Edits to an antibody Fv designed against an ArsR family regulator

The target is an ArsR family transcriptional regulator from Haloarcula: MSEDPQSSEIYALLDDKYARAILTATDTTAKSAKELSDECDASLPTIYRRTERLIDCGLLEEQTKFEEEGHHHSVYKARLRRLTIELENNELKIDIEERPAEKMADRFTNIWGEL

The starting Fv, with VH and VL each numbered sequentially: VH: EVQLVESGGGLVQPGGSLRLSCAASGFTLSGYNMHWVRQAPGKGLEWVASIISGFGATSYADSVKGRFTISADTSKNTAYLQMNSLRAEDTAVYYCARDDSRIEPDGGIVSIKPIDYWGQGTLVTVSS VL: DIQMTQSPSSLSASVGDRVTITCRASQSIIRYLAWYQQKPGKAPKLLIYSATSLQSGVPSRFSGSRSGTDFTLTISSLQPEDFATYYCQQYRSFLLTFGQGTKVEIK

A model of the two together, with the target as the first chain:
Amino acid sequence: MSEDPQSSEIYALLDDKYARAILTATDTTAKSAKELSDECDASLPTIYRRTERLIDCGLLEEQTKFEEEGHHHSVYKARLRRLTIELENNELKIDIEERPAEKMADRFTNIWGEL
Amino acid sequence: EVQLVESGGGLVQPGGSLRLSCAASGFTLSGYNMHWVRQAPGKGLEWVASIISGFGATSYADSVKGRFTISADTSKNTAYLQMNSLRAEDTAVYYCARDDSRIEPDGGIVSIKPIDYWGQGTLVTVSS
Amino acid sequence: DIQMTQSPSSLSASVGDRVTITCRASQSIIRYLAWYQQKPGKAPKLLIYSATSLQSGVPSRFSGSRSGTDFTLTISSLQPEDFATYYCQQYRSFLLTFGQGTKVEIK
Repeated sequence: MSEDPQSSEIYALLDDKYARAILTATDTTAKSAKELSDECDASLPTIYRRTERLIDCGLLEEQTKFEEEGHHHSVYKARLRRLTIELENNELKIDIEERPAEKMADRFTNIWGEL
Repeated sequence: EVQLVESGGGLVQPGGSLRLSCAASGFTLSGYNMHWVRQAPGKGLEWVASIISGFGATSYADSVKGRFTISADTSKNTAYLQMNSLRAEDTAVYYCARDDSRIEPDGGIVSIKPIDYWGQGTLVTVSS
Repeated sequence: DIQMTQSPSSLSASVGDRVTITCRASQSIIRYLAWYQQKPGKAPKLLIYSATSLQSGVPSRFSGSRSGTDFTLTISSLQPEDFATYYCQQYRSFLLTFGQGTKVEIK
């Protein structure tokens, strides 16, 4: 089976328990590496290795949080809303859909209106 | 047709002051981060200062800390660089630039985006 | 601070040549690297962002690549209008830093 390198990395990250934990922990709230280290029971280097890979393939977004007196640090938030995998022309094709906050409200409204 | 137009450059003696302006058009300043980047004659690009529009957080290169102040007036759609205690090594073309970093409404959280537009620059010459 | 080391400082090439410019970060910047083109007397122009993403309106002969902390700008077939100085720039850190620049001269 032939896959492009980015698709192979996405599959590997979704199979990784720390990568999945990071995605779930950052679904609604951006979190620091320290917070993720505590929540995932993982070392900071372990968290950084996964966050870098997740950012590289578009599943996670790095942001800067500013504190009082000009202090700042990185926080991470999941970009993944939906991953669609299609088998077409003897290839698996992956499409990543990003979720904005307003889309959650619109999405619940749409489900309700269809009932 | 995003445009950034710098002004306020000129010749000034060491120890003097200048205020640079960057008039923005084609977009509303409050939604963007603004930067000043300078280029000494025949040299490379050097970042000088940034301001997170709307939030007001600022940052400066070590070479200008305490002497330069970046600010923005969103009602005039204009960014500023106040330059005090000027030195010969501050001689450069000063560019205004923006990036499309978004500020979350309630937390001081800013996305990480590249500079996408530059002004044409204004020359500052510091000499006796 | 994150330092960006760019090489070569200058190069000469003919129209049609493949040109490669490299940039190394002193620490991880993931993919937060931009490439700018600056023609004499003009402001810089964004070519590549996120290490490999082509900015809208930039010709496809320009491409970017990354290996760890090493980044490469490639011009697949040099054109006369590509005479310029090229800068890499990291934007992962709040304290932005540029490479020293690479002057590309056309023979």

All structures and outcomes described here are computed predictions, and none has been measured.

Candidate 1 has glutamine in place of VH Ser111, lysine in place of VL Arg92 and tyrosine in place of VL Phe94. Predicted binding is far weaker than for the starting design, which remains the current lead. In that design, VH Ser111 grazes target Glu61, VL Arg92 forms a salt bridge with target Glu62, and VL Phe94 rests against target His72. The candidate cannot be placed reliably on the target, so its contacts are unknown.

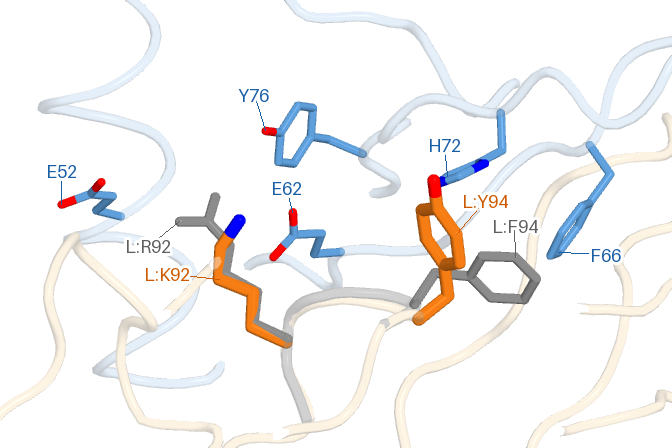
Tyrosine in place of VL Phe94 and lysine in place of VL Arg92, overlaid on the earlier pose, with old side chains gray, new ones orange and target residues, including Glu62 and His72, blue. The close-ups each come from a single predicted structure, whose polar contacts are dashed; the text counts only contacts that most of the models share.

Candidate 2 puts aspartate in place of both VH Gly107 and VH Ile109, and tyrosine in place of VL Phe94. It comes out far behind in the prediction, with no dependable pose. VH Gly107 has no stable contact to lose, but VH Ile109 lies against target Gln63, Lys65 and Val75, a partly nonpolar patch that may suit a carboxylate poorly.

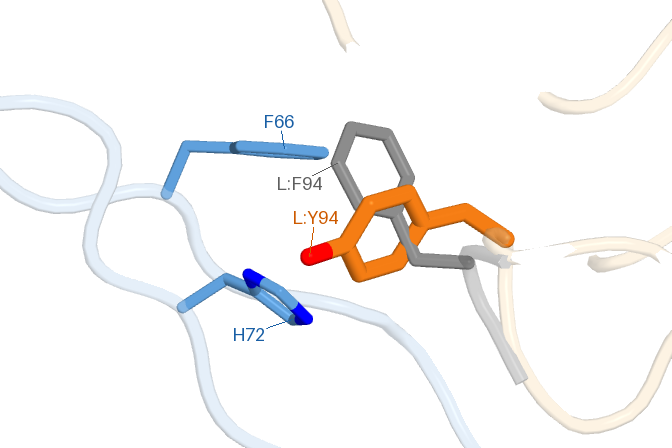
Tyrosine in place of VL Phe94, overlaid on the earlier pose beside target Phe66 and His72.

Candidate 3 has lysine in place of VL Arg31, phenylalanine in place of VL Tyr32 and methionine in place of VL Phe94. Predicted affinity is far lower, and the pose is uncertain. In the current lead, VL Arg31 hydrogen-bonds to the backbone of target Ile55 and Asp56, while VL Tyr32 leans on target Glu62. Even conservative replacements alter reach and hydrogen bonding, though no single edit can be blamed.

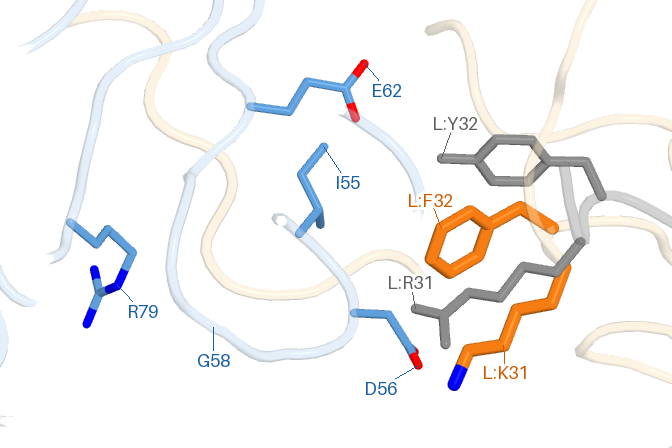
Lysine in place of VL Arg31 and phenylalanine in place of VL Tyr32, with target Ile55, Asp56, Glu62 and Arg79.

Candidate 4 combines glutamate in place of VH Gly108, valine in place of VH Ile109 and isoleucine in place of VL Phe94. It is a far poorer predicted binder. VH Gly108 makes a backbone-to-backbone hydrogen bond with target Phe66, so all three edits fall on contact residues. Without a reliable new pose, the cause is unresolved.

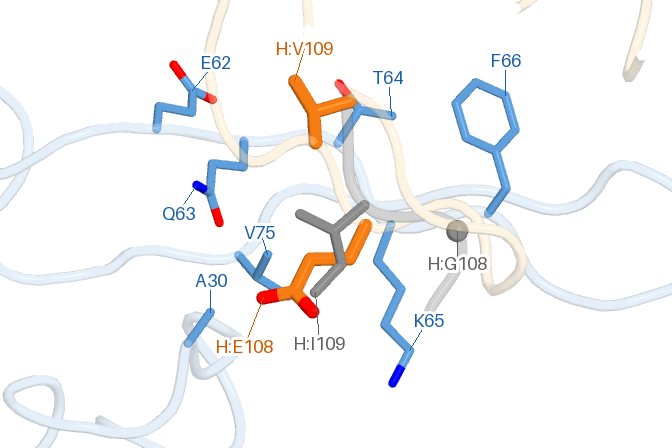
Valine in place of VH Ile109 and glutamate in place of VH Gly108, overlaid on the earlier pose near target Gln63, Lys65, Phe66 and Val75.

In candidate 5, alanine in place of VH Gly108 and asparagine in place of VL Phe94 are predicted to weaken binding greatly. No trustworthy pose emerges. Alanine may restrict the loop where it pairs with target Phe66, or asparagine may be a poor substitute for the ring beside target His72.

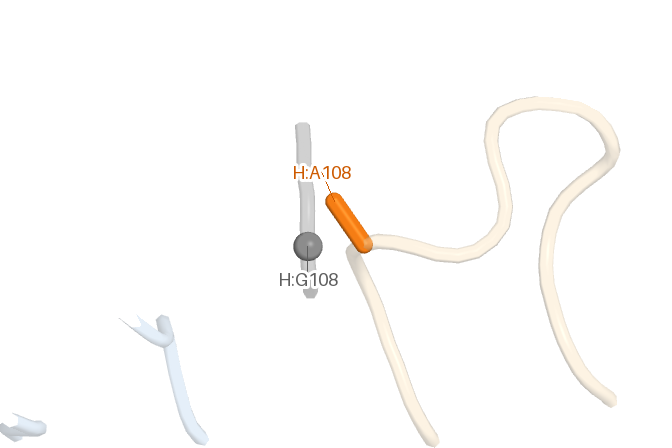
Alanine in place of VH Gly108, overlaid on the earlier pose, with no target residue near enough to draw.

Candidate 6, with glutamine in place of VH Ile109 and lysine in place of VH Ser111, comes out far behind in the prediction. Its placement is uncertain. Losing nonpolar contact with target Val75 is a plausible cost, as in candidate 2, but the longer side chain near target Glu61 could also matter.

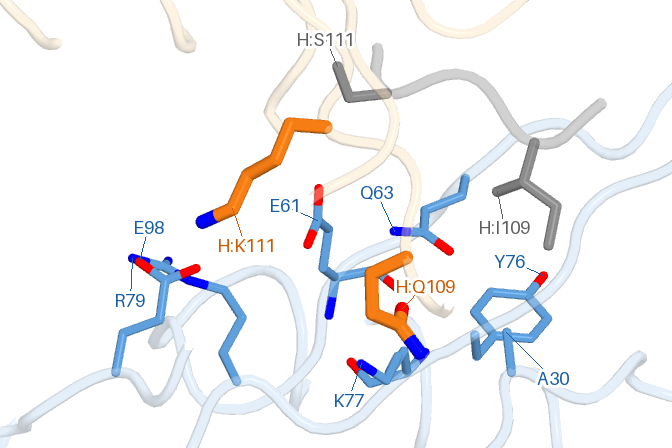
Glutamine in place of VH Ile109 and lysine in place of VH Ser111, overlaid on the earlier pose near target Glu61, Gln63, Lys77 and Arg79.

Candidate 7 has only leucine in place of VH Gly108. Predicted affinity is about the same, and the edit is not kept. The pose shifts, and leucine trades the backbone bond to target Phe66 for contact with target Gln63 and Lys65. VH Ile109 loses those two partners, and VH Val110 loses its backbone bond to target Thr64. New contacts from VH Phe55, Ile103 and Pro105 to target Glu67, Trp112 and Ile111, respectively, may compensate.

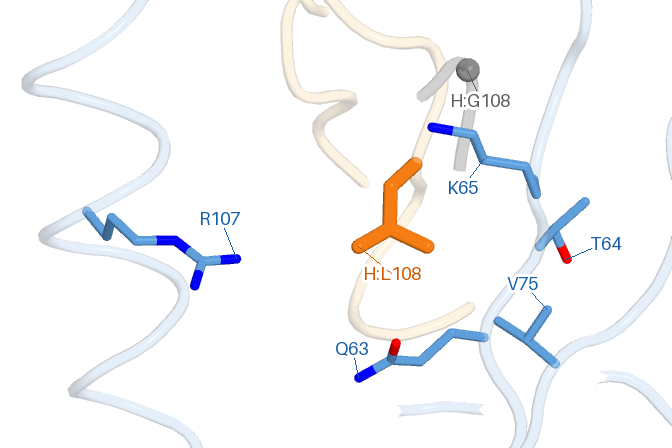
Leucine in place of VH Gly108 near target Gln63, Thr64 and Lys65, with the old binder overlaid on the new pose.

Candidate 8 pairs tyrosine in place of VH Gly108 with glycine in place of VL Phe94. Predicted binding is essentially unchanged, so the current lead stands. In a shifted pose, VH Tyr108 keeps the backbone bond to target Phe66 and also packs against that residue, perhaps offsetting the lost VL contact with target His72.

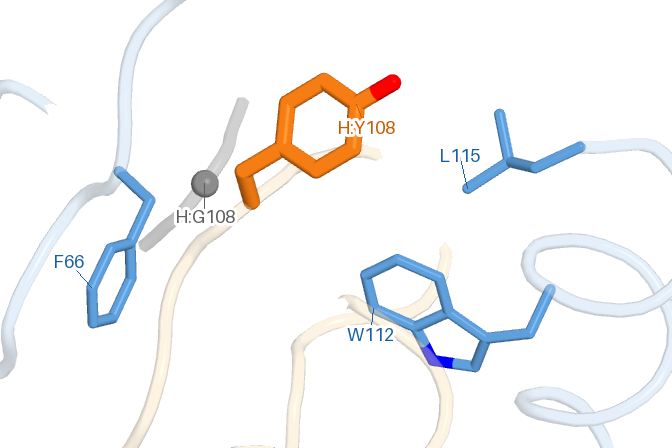
Tyrosine in place of VH Gly108 near target Phe66, Trp112 and Leu115, with the old binder overlaid on the new pose.

Candidate 9 has serine in place of VL Arg31, glutamine in place of VL Tyr32 and histidine in place of VL Arg92. It is a much poorer predicted binder, without a settled pose. Histidine is shorter than arginine and mostly neutral, so it probably forfeits the salt bridge to target Glu62, although the other edits may contribute.

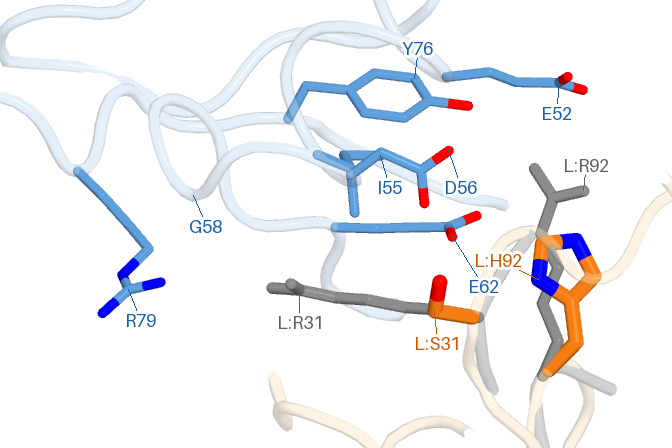
Serine in place of VL Arg31 and histidine in place of VL Arg92, overlaid on the earlier pose near target Ile55, Asp56 and Glu62.

Candidate 10 carries glycine in place of VL Phe94 alone. Predicted binding is far weaker, and no pose is well defined. Removing the side chain that meets target His72 therefore appears costly. Candidate 8 differs only by VH Tyr108, which suggests that the tyrosine makes up for this loss.

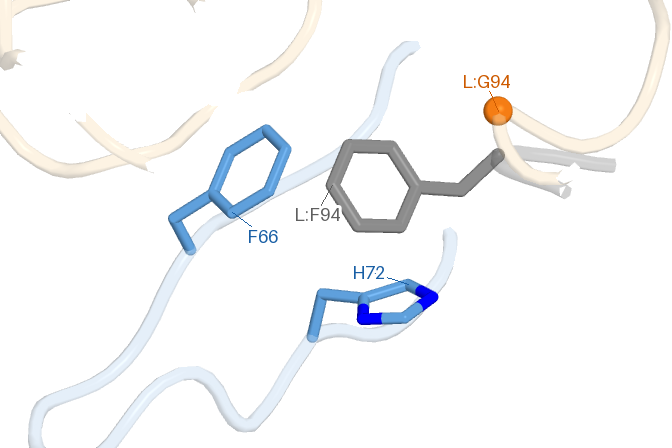
Glycine in place of VL Phe94, overlaid on the earlier pose beside target Phe66 and His72.

In candidate 11, asparagine in place of VH Gly107 is predicted to strengthen binding, and this design becomes the current lead. Glycine has no stable contact, whereas asparagine brushes target Lys65 and Phe66 in a shifted pose. Such light contact does not by itself explain the gain.

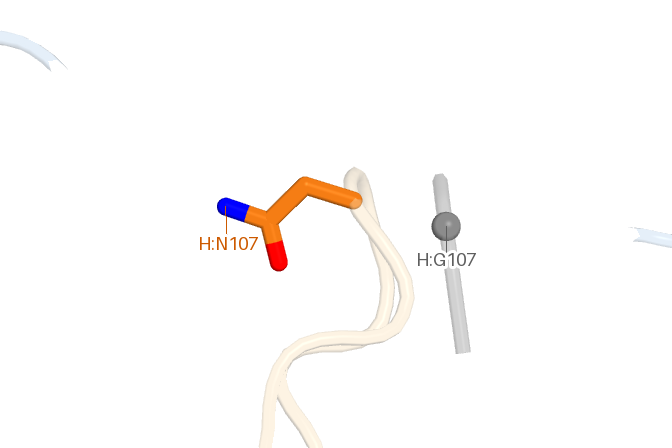
Asparagine in place of VH Gly107, with the old binder overlaid on the new pose and no target residue near enough to draw.

Candidate 12 adds histidine in place of VH Tyr32. It comes out level with the current lead in the prediction and is set aside. Neither side chain engages the target consistently, which fits the lack of effect.

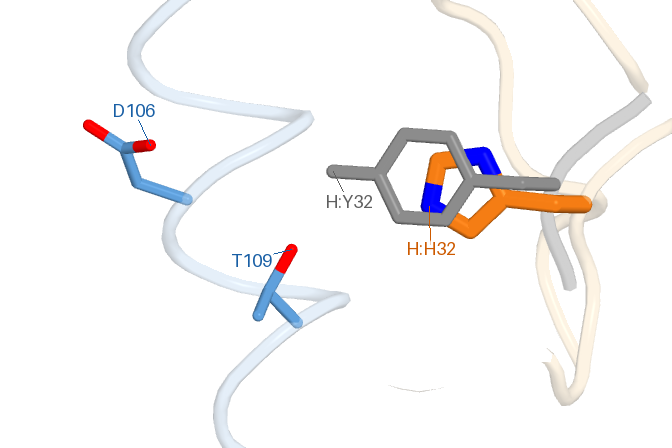
Histidine in place of VH Tyr32, with target Asp106 and Thr109.

Candidate 13 has glutamate in place of VH Asn33, isoleucine in place of VH Ser101 and valine in place of VH Ile109. Predicted affinity is far lower, with no reliable pose, and the edits are dropped. Of the three original residues, only VH Ile109 steadily touches the target, but the others could influence loop shape. The contacts do not identify the cause.

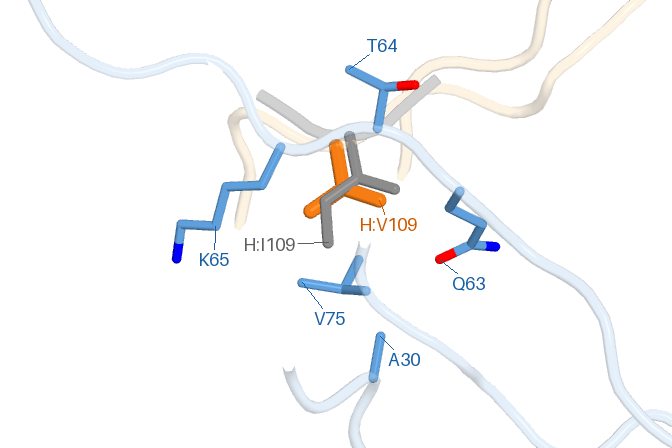
Valine in place of VH Ile109, with target Gln63, Lys65 and Val75.

Candidate 14, with serine in place of VL Ile30, leaves predicted binding about the same and is not retained. Isoleucine lies along the target helix at Glu52, Ile55 and Asp56, while serine only skims Asp56. VL Tyr32 also loses contact with target Ile55. New packing of VH Arg102 and Pro105 against target Phe108 may balance these losses.

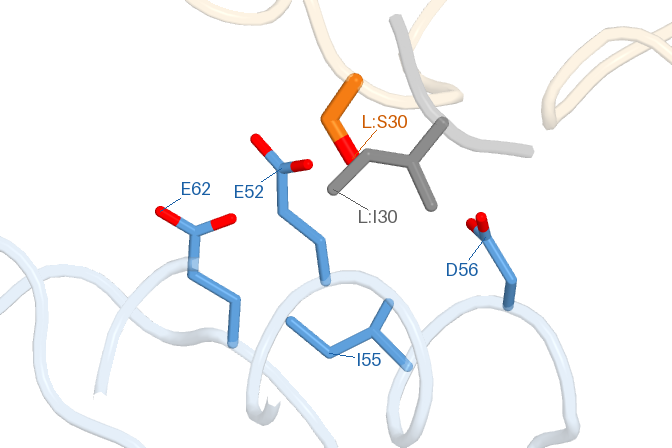
Serine in place of VL Ile30, with target Glu52, Ile55 and Asp56.

Candidate 15 has glycine in place of VH Asp106 and isoleucine in place of VL Arg31. It comes out ahead in the prediction and becomes the current lead. VH position 106 has no stable contact in either form. VL Ile31 gives up arginine's hydrogen bonds but sits against target Ile55 and Asp56, and removes a positive charge near target Arg79. VL Tyr32 gains a hydrogen bond to the backbone of target Glu62, while VL Ile30 loses contact with target Asp56. Relief of charge repulsion is a plausible reason, though neither edit is tested alone.

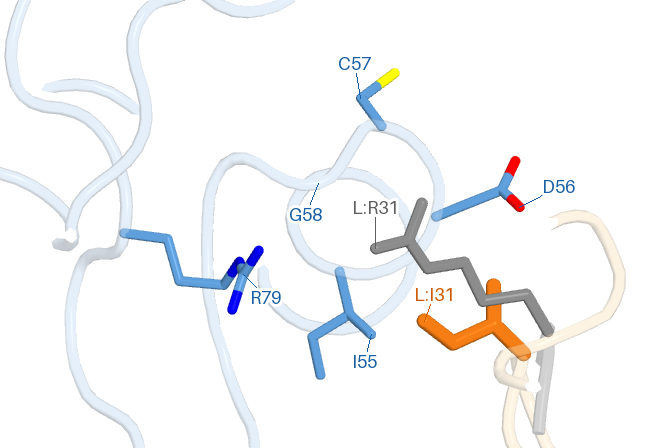
Isoleucine in place of VL Arg31, with target Ile55, Asp56 and Arg79.

Candidate 16 combines valine in place of VH Ile109, lysine in place of VH Ile112 and proline in place of VL Phe94. Predicted affinity is higher, and all three are kept. VH Lys112 preserves packing against target Glu62 and Gln63, adding a salt bridge to Glu62 and a hydrogen bond to target Thr64. VH Val109 meets target Val75 as well as Gln63 and Lys65, whereas the preceding lead's isoleucine meets only the latter two. VL Pro94 retains contact with target Phe66 and His72 but not Thr64, and VL Arg92 gains packing against target Glu62. Lysine's long carbon chain and charged tip seem well suited here, but the gain belongs to the edits jointly.

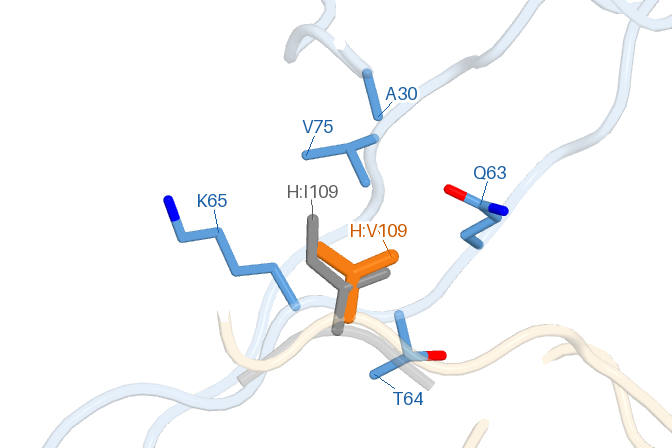
Valine in place of VH Ile109, beside target Gln63, Lys65 and Val75.

Candidate 16 is the best design overall, with a confidently modelled interface and far stronger predicted binding than the start. It carries VH Gly106, Asn107, Val109 and Lys112, and VL Ile31 and Pro94.

Its sequence is: VH: EVQLVESGGGLVQPGGSLRLSCAASGFTLSGYNMHWVRQAPGKGLEWVASIISGFGATSYADSVKGRFTISADTSKNTAYLQMNSLRAEDTAVYYCARDDSRIEPGNGVVSKKPIDYWGQGTLVTVSS VL: DIQMTQSPSSLSASVGDRVTITCRASQSIIIYLAWYQQKPGKAPKLLIYSATSLQSGVPSRFSGSRSGTDFTLTISSLQPEDFATYYCQQYRSPLLTFGQGTKVEIK

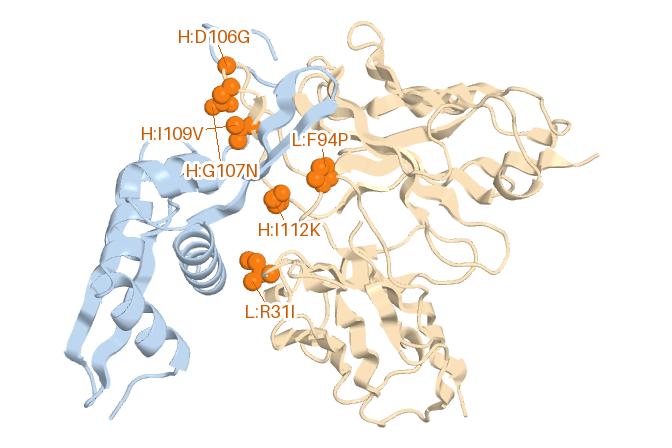
The final complex, with the target pale blue, the binder pale orange and side chains that differ from the start as orange spheres.

The predictions favor a binder whose third VH loop pairs with the target strand, through backbone bonds from VH Gly108 to target Phe66 and from VH Val110 to target Thr64. They favor a branched nonpolar side chain at VH 109, asparagine over glycine at VH 107, and nonpolar cover for target Phe66 from VH Ile52, Phe55 and Ala57. Positive charge suits VH 112 and VL 92, which face target Glu62, and VL 66, which faces target Asp56. VL Ile30, Ile31 and Tyr32 cover the target helix, although VL 30 tolerates serine. At VL 94, phenylalanine or, in the final combination, proline supplies a ring against target His72. The predictions disfavor removing that side chain without compensation. Less certainly, because the edits come in groups, they also disfavor polar residues at VH 109, replacement of VL Arg92, and positive charge at VL 31 beside target Arg79.